The target is a UspA domain-containing protein from Actiniaria.

Target sequence: MSAGEKRRVVIPVDGSQHSERAFNWYRQHVHEPGDEVLIIHTQEQPTIPSSPYAYGGTVLPDEWNKAVDECIVNAKKLIEEYNKKCKEQGMTCRLFKGSGQPGETICQLAKDLSAKHVVMGSRGCGTIRRTLLGSVSDYCVHHSSVPVTVIPPTKKRQEK

Starting minibinder: MKKRKYRVRIEEAEQKKNFRAWWVILEDEEGEEWEILVAMPGKPSKKEAKAFVESFFGYVEIQ

Computed backbone of the complex, before any changes:
Amino acid sequence: MSAGEKRRVVIPVDGSQHSERAFNWYRQHVHEPGDEVLIIHTQEQPTIPSSPYAYGGTVLPDEWNKAVDECIVNAKKLIEEYNKKCKEQGMTCRLFKGSGQPGETICQLAKDLSAKHVVMGSRGCGTIRRTLLGSVSDYCVHHSSVPVTVIPPTKKRQEK
Amino acid sequence: MKKRKYRVRIEEAEQKKNFRAWWVILEDEEGEEWEILVAMPGKPSKKEAKAFVESFFGYVEIQ
Repeated sequence: MSAGEKRRVVIPVDGSQHSERAFNWYRQHVHEPGDEVLIIHTQEQPTIPSSPYAYGGTVLPDEWNKAVDECIVNAKKLIEEYNKKCKEQGMTCRLFKGSGQPGETICQLAKDLSAKHVVMGSRGCGTIRRTLLGSVSDYCVHHSSVPVTVIPPTKKRQEK
Repeated sequence: MKKRKYRVRIEEAEQKKNFRAWWVILEDEEGEEWEILVAMPGKPSKKEAKAFVESFFGYVEIQ
């Protein structure tokens, strides 16, 4: 067994089809035996739009508490889902839950564990050149200490 | 066990003070193309960027 020669790759996940596509793309096209896959999900606080005429200008406590509970449950389910995916695919993985700003937690994890690469998804249609980066991918592109690959929503270039 | 085979082209996308970004065009064995964005910290040359991409994604097999 090669000791201390692990290629570590950070894959942020958020339950969207874009992050799932990036994970599957890494698995299909990049993964090598011996890779250590660092799956990170950053739990964000829920955002509930308030009406300018809402009493007190705030969301009702019960609705806020329910939204928070749903975020916690969803994060746990997502993390467990990726643990299962990795085990079923024979991939060595480590699972991380972050809090705060997703881009910062992704870049910090990559630095802390000496990862070689961050592979993440993007929103949009068509080619990535016409796709606006999301706030998380834009942050990572600008601030990562390691290479960042952004996977488009489609595998084809269409010029027509 | 076998690496996938790609024809790899790389183009400059964005050059900033602290990173360089590259459009990477990969053509798979079925003739379908992907375009991905690879951002690399510092000031890698095009040669260095291509070497990184080829180490992770693929290479052209010449018949």

All structures and outcomes here come from computation, not from experiment.

## Trial 1: Aspartate in the helix

Problem: How does the binder replacement F56→D compare with the template, meaning the best design so far?

Solution: It is predicted to be severely damaging. F56 lies against the target's R7, V30 and H117, whereas the variant has no reliable placement. A short, charged aspartate probably cannot cover this partly nonpolar patch.

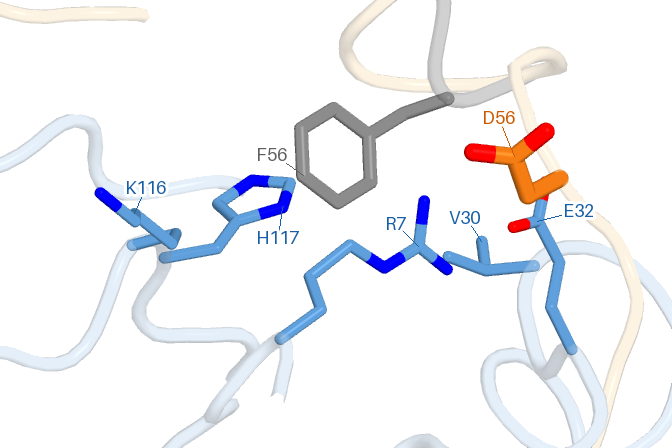
F56→D overlaid on the template's pose, with the old side chain gray, the new one orange and target R7, V30 and H117 blue. Only one of the repeated predictions is pictured each time, with dashes for its possible hydrogen bonds; the text counts only contacts that most of the models share.

## Trial 2: A loop position

Problem: What does N18→M do in a binder loop?

Solution: The variant ranks far worse. N18 has no lasting target contact, yet with methionine the binding mode becomes uncertain. The contacts do not explain this, though asparagine may help shape the loop.

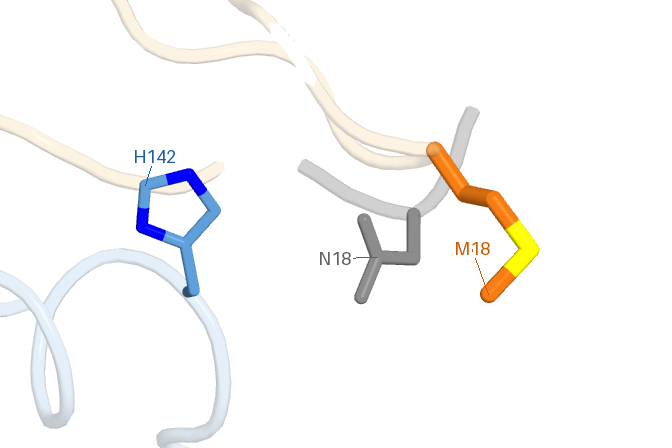
N18→M overlaid on the template's pose, near target H142.

## Trial 3: Positive charges

Problem: How does the binder fare with E11→R/A39→K, in its first and third strands?

Solution: It is a much poorer predicted binder, with no dependable pose. In the template, E11 forms a salt bridge with target R129, while A39 touches target V141 and pairs backbones with V148. Charge repulsion at 11 or crowding at 39 could be responsible.

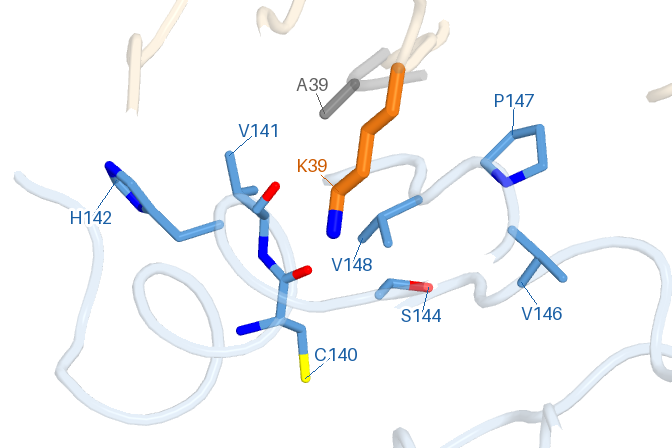
A39→K overlaid on the template's pose, near target V141 and V148.

## Trial 4: Alanine and glutamate

Problem: What follows from L37→A/F56→E, in the third strand and helix?

Solution: The pair is predicted to be tolerated, and the template stays. A37 keeps the backbone hydrogen bond to target V150 but packs against I128 instead, and binder E35 stops packing against target R129. E56 gives up target V30 while gaining a salt bridge to R7 and hydrogen bonds to R7 and H117. Glutamate, longer than aspartate, may reach polar partners that offset the lost packing.

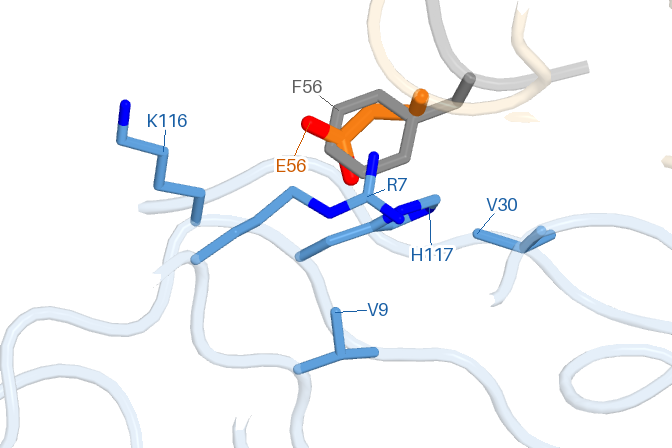
F56→E beside target R7, V30 and H117.

## Trial 5: Branched side chains

Problem: What is the effect of W34→I/F57→T, in the third strand and helix?

Solution: The design ranks far worse and cannot be placed reliably. Binder W34 normally rests on target H29 and K155, and binder F57 on target W25 and V30. Smaller side chains probably leave gaps, although the two effects cannot be separated.

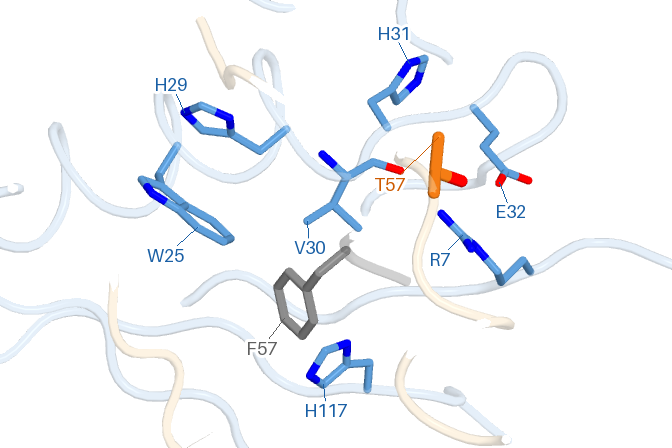
F57→T overlaid on the template's pose, near target W25, H29 and V30.

## Trial 6: Leucine and methionine

Problem: How does E33→L/F56→M, also in the third strand and helix, compare?

Solution: It is predicted to be advantageous and becomes the template. M56 retains packing on target V30 and H117 but not R7. Position 33 loses its backbone hydrogen bond to target K156, and binder K3 its salt bridge to target E32. These losses do not explain the gain, though flexible methionine may fit its patch more comfortably.

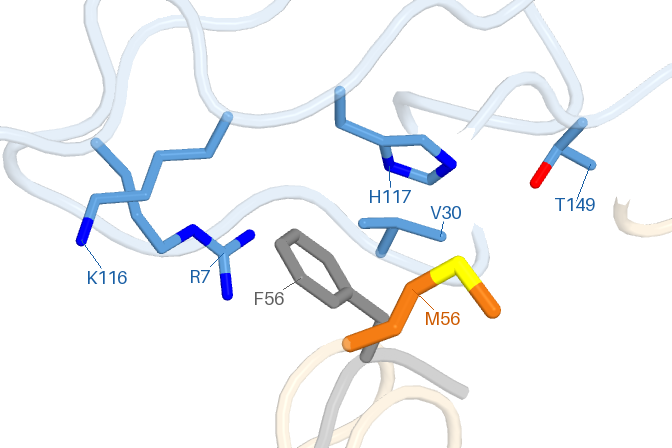
F56→M beside target R7, V30 and H117.

## Trial 7: Polar side chains

Problem: What happens with I36→S/M56→Q, in the third strand and helix?

Solution: The result is a far poorer predicted binder with an unresolved pose. Binder I36 had packed against target W25, T149 and I151, and M56 against target V30 and H117. Serine and glutamine probably offer too little hydrophobic surface, but either could dominate.

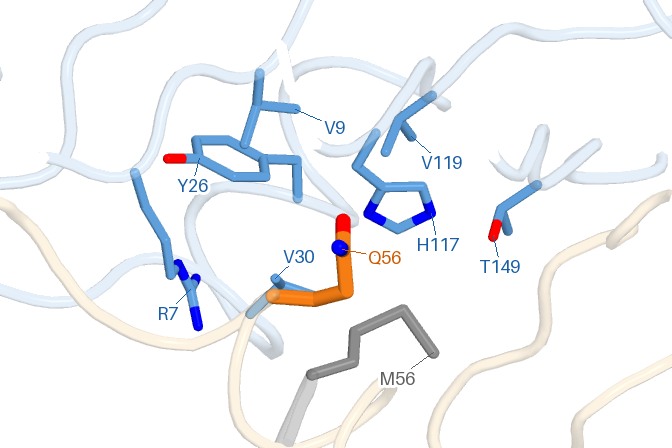
M56→Q overlaid on the template's pose, near target V30 and H117.

## Trial 8: The second strand

Problem: How does the binder's second strand respond to F19→M/L26→F?

Solution: The pair is predicted to be highly damaging, leaving no trustworthy complex. In the template, F19 covers target V141 and H142, and L26 meets target W25. Removing a ring at 19 may cost packing, while adding one at 26 may cause crowding.

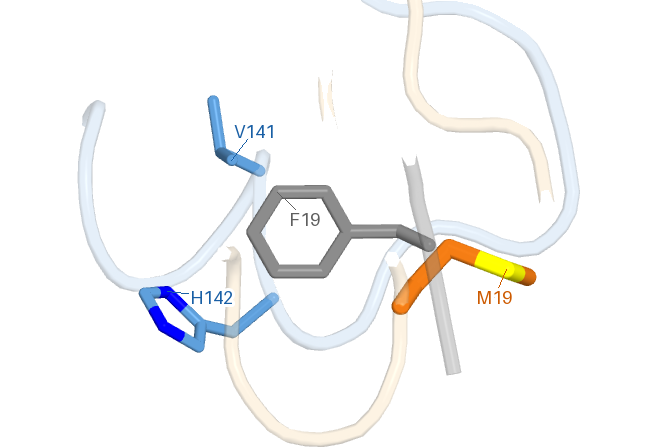
F19→M overlaid on the template's pose, near target V141 and H142.

## Trial 9: Along the helix

Problem: Where does F52→T/M56→Q rank?

Solution: It ranks far worse, and its position on the target is uncertain. Binder F52 and M56 both lean on target H117, with F52 also reaching P147 and M56 reaching V30. Polar replacements plausibly undermine this shared patch. Glutamine is again not tested alone.

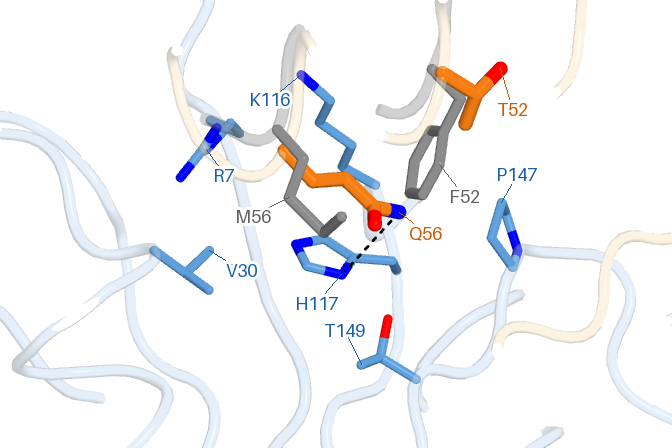
F52→T/M56→Q near target V30, H117 and P147.

## Trial 10: Isoleucine in the helix

Problem: Can F57→I stand in for the aromatic ring?

Solution: The replacement is predicted to be severely damaging. F57 sits against target W25, H29 and V30, and no convincing pose emerges with isoleucine. Hydrophobicity alone seems insufficient, so the ring's size and flat shape probably matter.

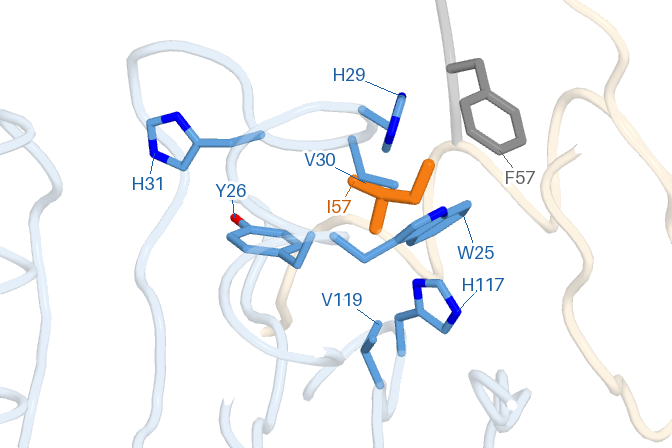
F57→I overlaid on the template's pose, near target W25, H29 and V30.

## Trial 11: Strand glutamates

Problem: What does E11→R/E35→I do?

Solution: It gives a much poorer predicted binder that finds no clear placement. Both binder glutamates form salt bridges with target R129. Isoleucine cannot do so and arginine should repel it, suggesting that R129 needs acidic partners.

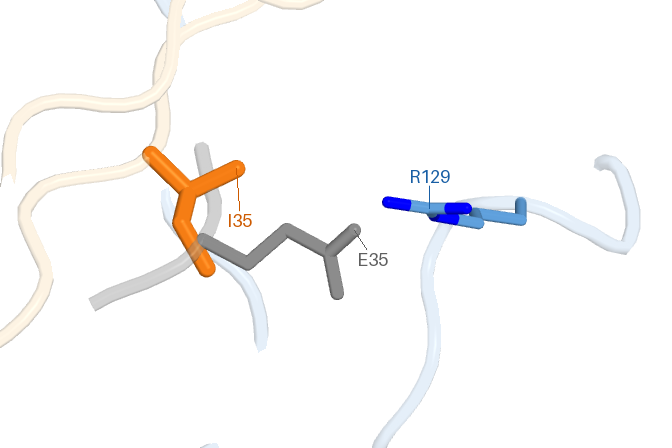
E35→I overlaid on the template's pose, near target R129.

## Trial 12: The helix phenylalanines

Problem: How does F52→K/F57→M compare with the template?

Solution: It ranks far worse, without a credible pose. The binder gives up the ring that meets target H117 and P147 and the one that meets W25, H29 and V30. Flexible chains probably reproduce these broad contacts poorly.

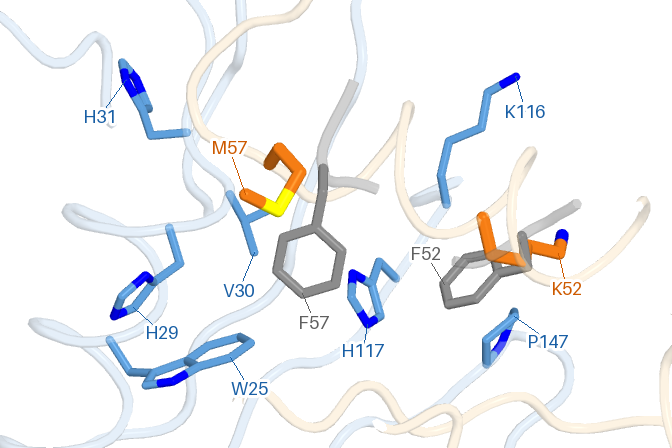
F52→K/F57→M overlaid on the template's pose, near target W25, V30, H117 and P147.

## Trial 13: Terminus and helix

Problem: What comes of M1→P/S55→E?

Solution: This is a better predicted binder and becomes the template. Neither residue at position 1 touches the target steadily, and E55 keeps serine's backbone hydrogen bond to target R7. Binder K3 regains its salt bridge to target E32, but the contacts do not show which replacement helps.

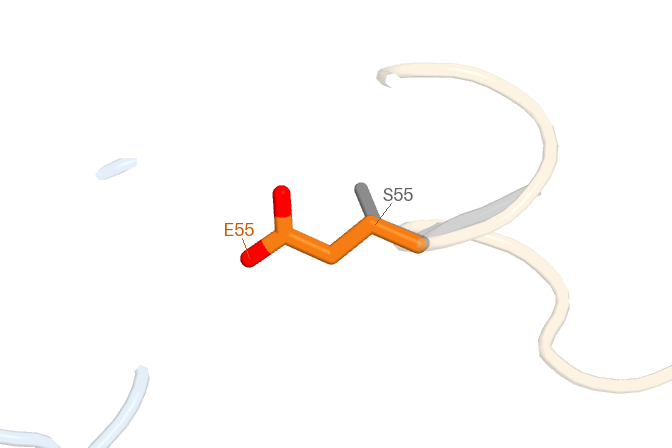
S55→E, with no target residue close enough to be drawn.

## Trial 14: A reversion

Problem: What happens when L33→E restores the starting residue?

Solution: The change is predicted to be tolerated, ranking about level, and the template keeps leucine. L33 only grazes target R157 and E159, whereas E33 forms a salt bridge with K156. Binder M56 also gains a backbone hydrogen bond to target R7. Position 33 thus seems permissive, which suggests that F56→M drove the gain in trial 6.

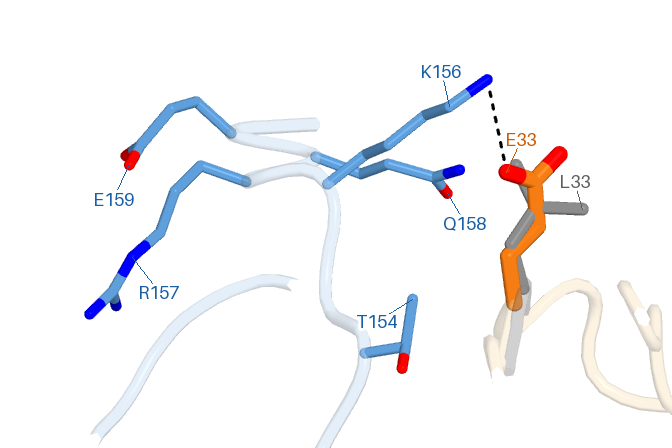
L33→E beside target K156, R157 and E159.

## Trial 15: Position 57 in a new setting

Problem: How does F57→I fare on the current template?

Solution: It again ranks far worse. Here F57 packs against target W25 and V30, and isoleucine leaves the pose undetermined. The apparent need for the ring survives the changes at binder positions 1 and 55.

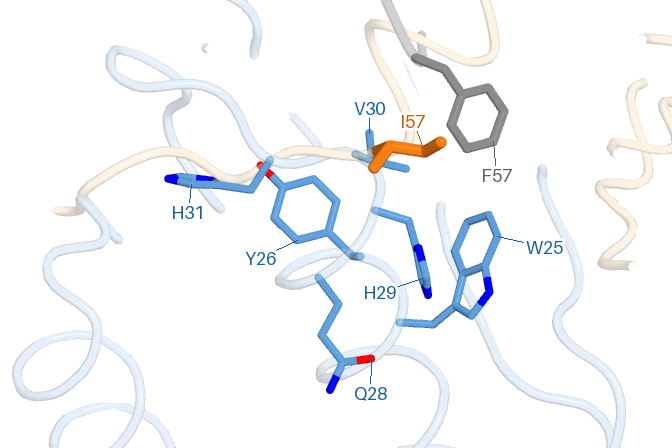
F57→I overlaid on the template's pose, near target W25 and V30.

## Trial 16: Glycine near the terminus

Problem: What is the effect of K3→G in the binder's opening loop?

Solution: It is predicted to be advantageous and joins the template. Glycine gives up lysine's packing and salt bridge with target E32, while binder P1 now settles against target H29. A more flexible loop may permit this contact, and the exposed salt bridge was perhaps worth little.

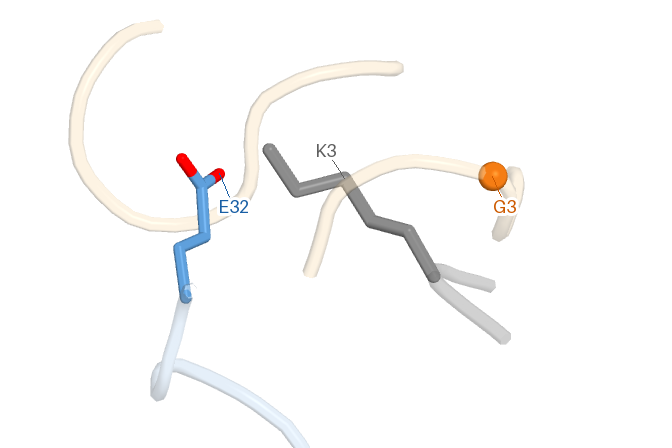
K3→G near target E32.

## Trial 17: Other rings

Problem: How does the binder fare with W34→Y/F52→H?

Solution: It ranks worse, so the template stays. Y34 keeps target H29 but loses W25 and K155, while H52 keeps target P147 but loses H117. Binder E32 also loses its salt bridge to target K155. New contacts, from binder L26 to target W25 and a salt bridge from binder E55 to target K116, apparently cannot make up for the smaller rings.

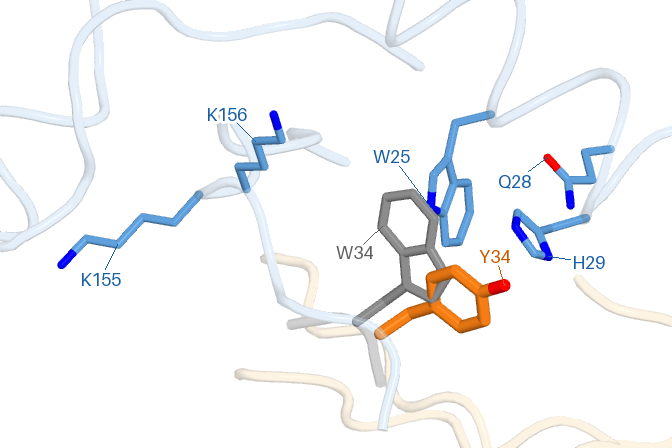
W34→Y beside target W25, H29 and K155.

## Trial 18: Valine and glutamate

Problem: What does L26→V/F52→E do, in the second strand and helix?

Solution: The pair is predicted to be highly damaging, and no reliable complex results. Binder L26 only brushes target W25, whereas F52 packs against target H117 and P147. A charge replacing that ring is the likelier cause, though valine could disturb the binder's fold.

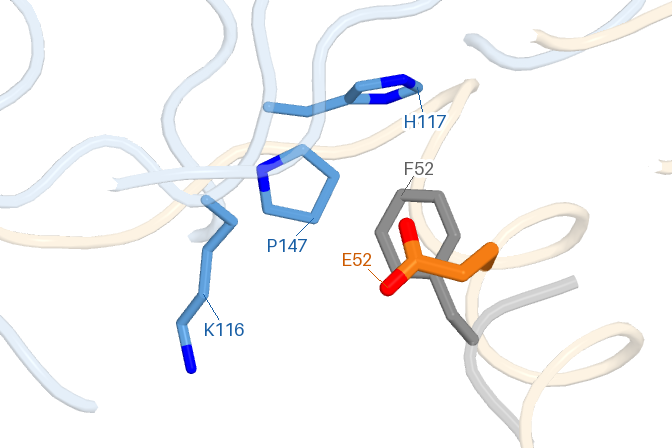
F52→E overlaid on the template's pose, near target H117 and P147.

## What the target wants

The best design comes from trial 16 and carries M1→P/K3→G/E33→L/S55→E/F56→M. It ranks far better than the start, with a confidently predicted interface.

Final sequence: PKGRKYRVRIEEAEQKKNFRAWWVILEDEEGELWEILVAMPGKPSKKEAKAFVEEMFGYVEIQ

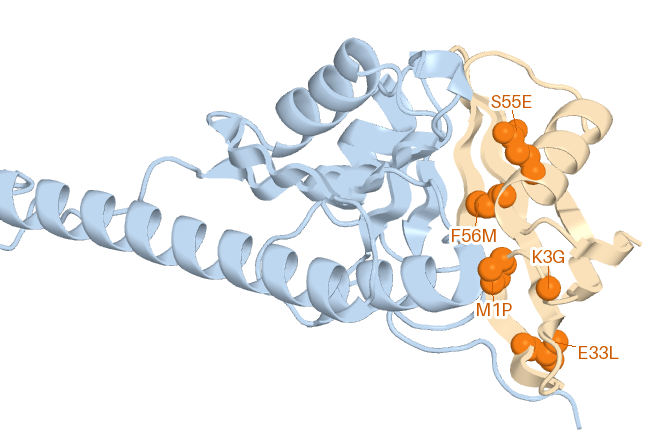
The final complex, with the target pale blue, the binder pale orange and side chains that differ from the start as orange spheres.

The predictions favor a binder strand that pairs with the target's, through backbone hydrogen bonds from L37 to V150 and from A39 to V148. Hydrophobic side chains surround it: binder I36 on target W25, T149 and I151, P41 on target residues 145–147, and F19 on target V141 and H142.

They also favor large aromatics, with binder W34 and F57 against target W25 and H29, and F52 against target H117 and P147. The evidence is firmest for F57, since the others changed only in pairs. Methionine suits position 56, beside target V30 and H117, while binder E11 and E35 supply negative charge for target R129. Glycine is preferred to lysine at 3, and 33 accepts leucine or glutamate.

The predictions argue against shrinking those rings, removing the acids near target R129, and placing aspartate at 56 or methionine at 18. Lysine at 39, serine at 36 and glutamine at 56 are also suspect, though none is tested alone.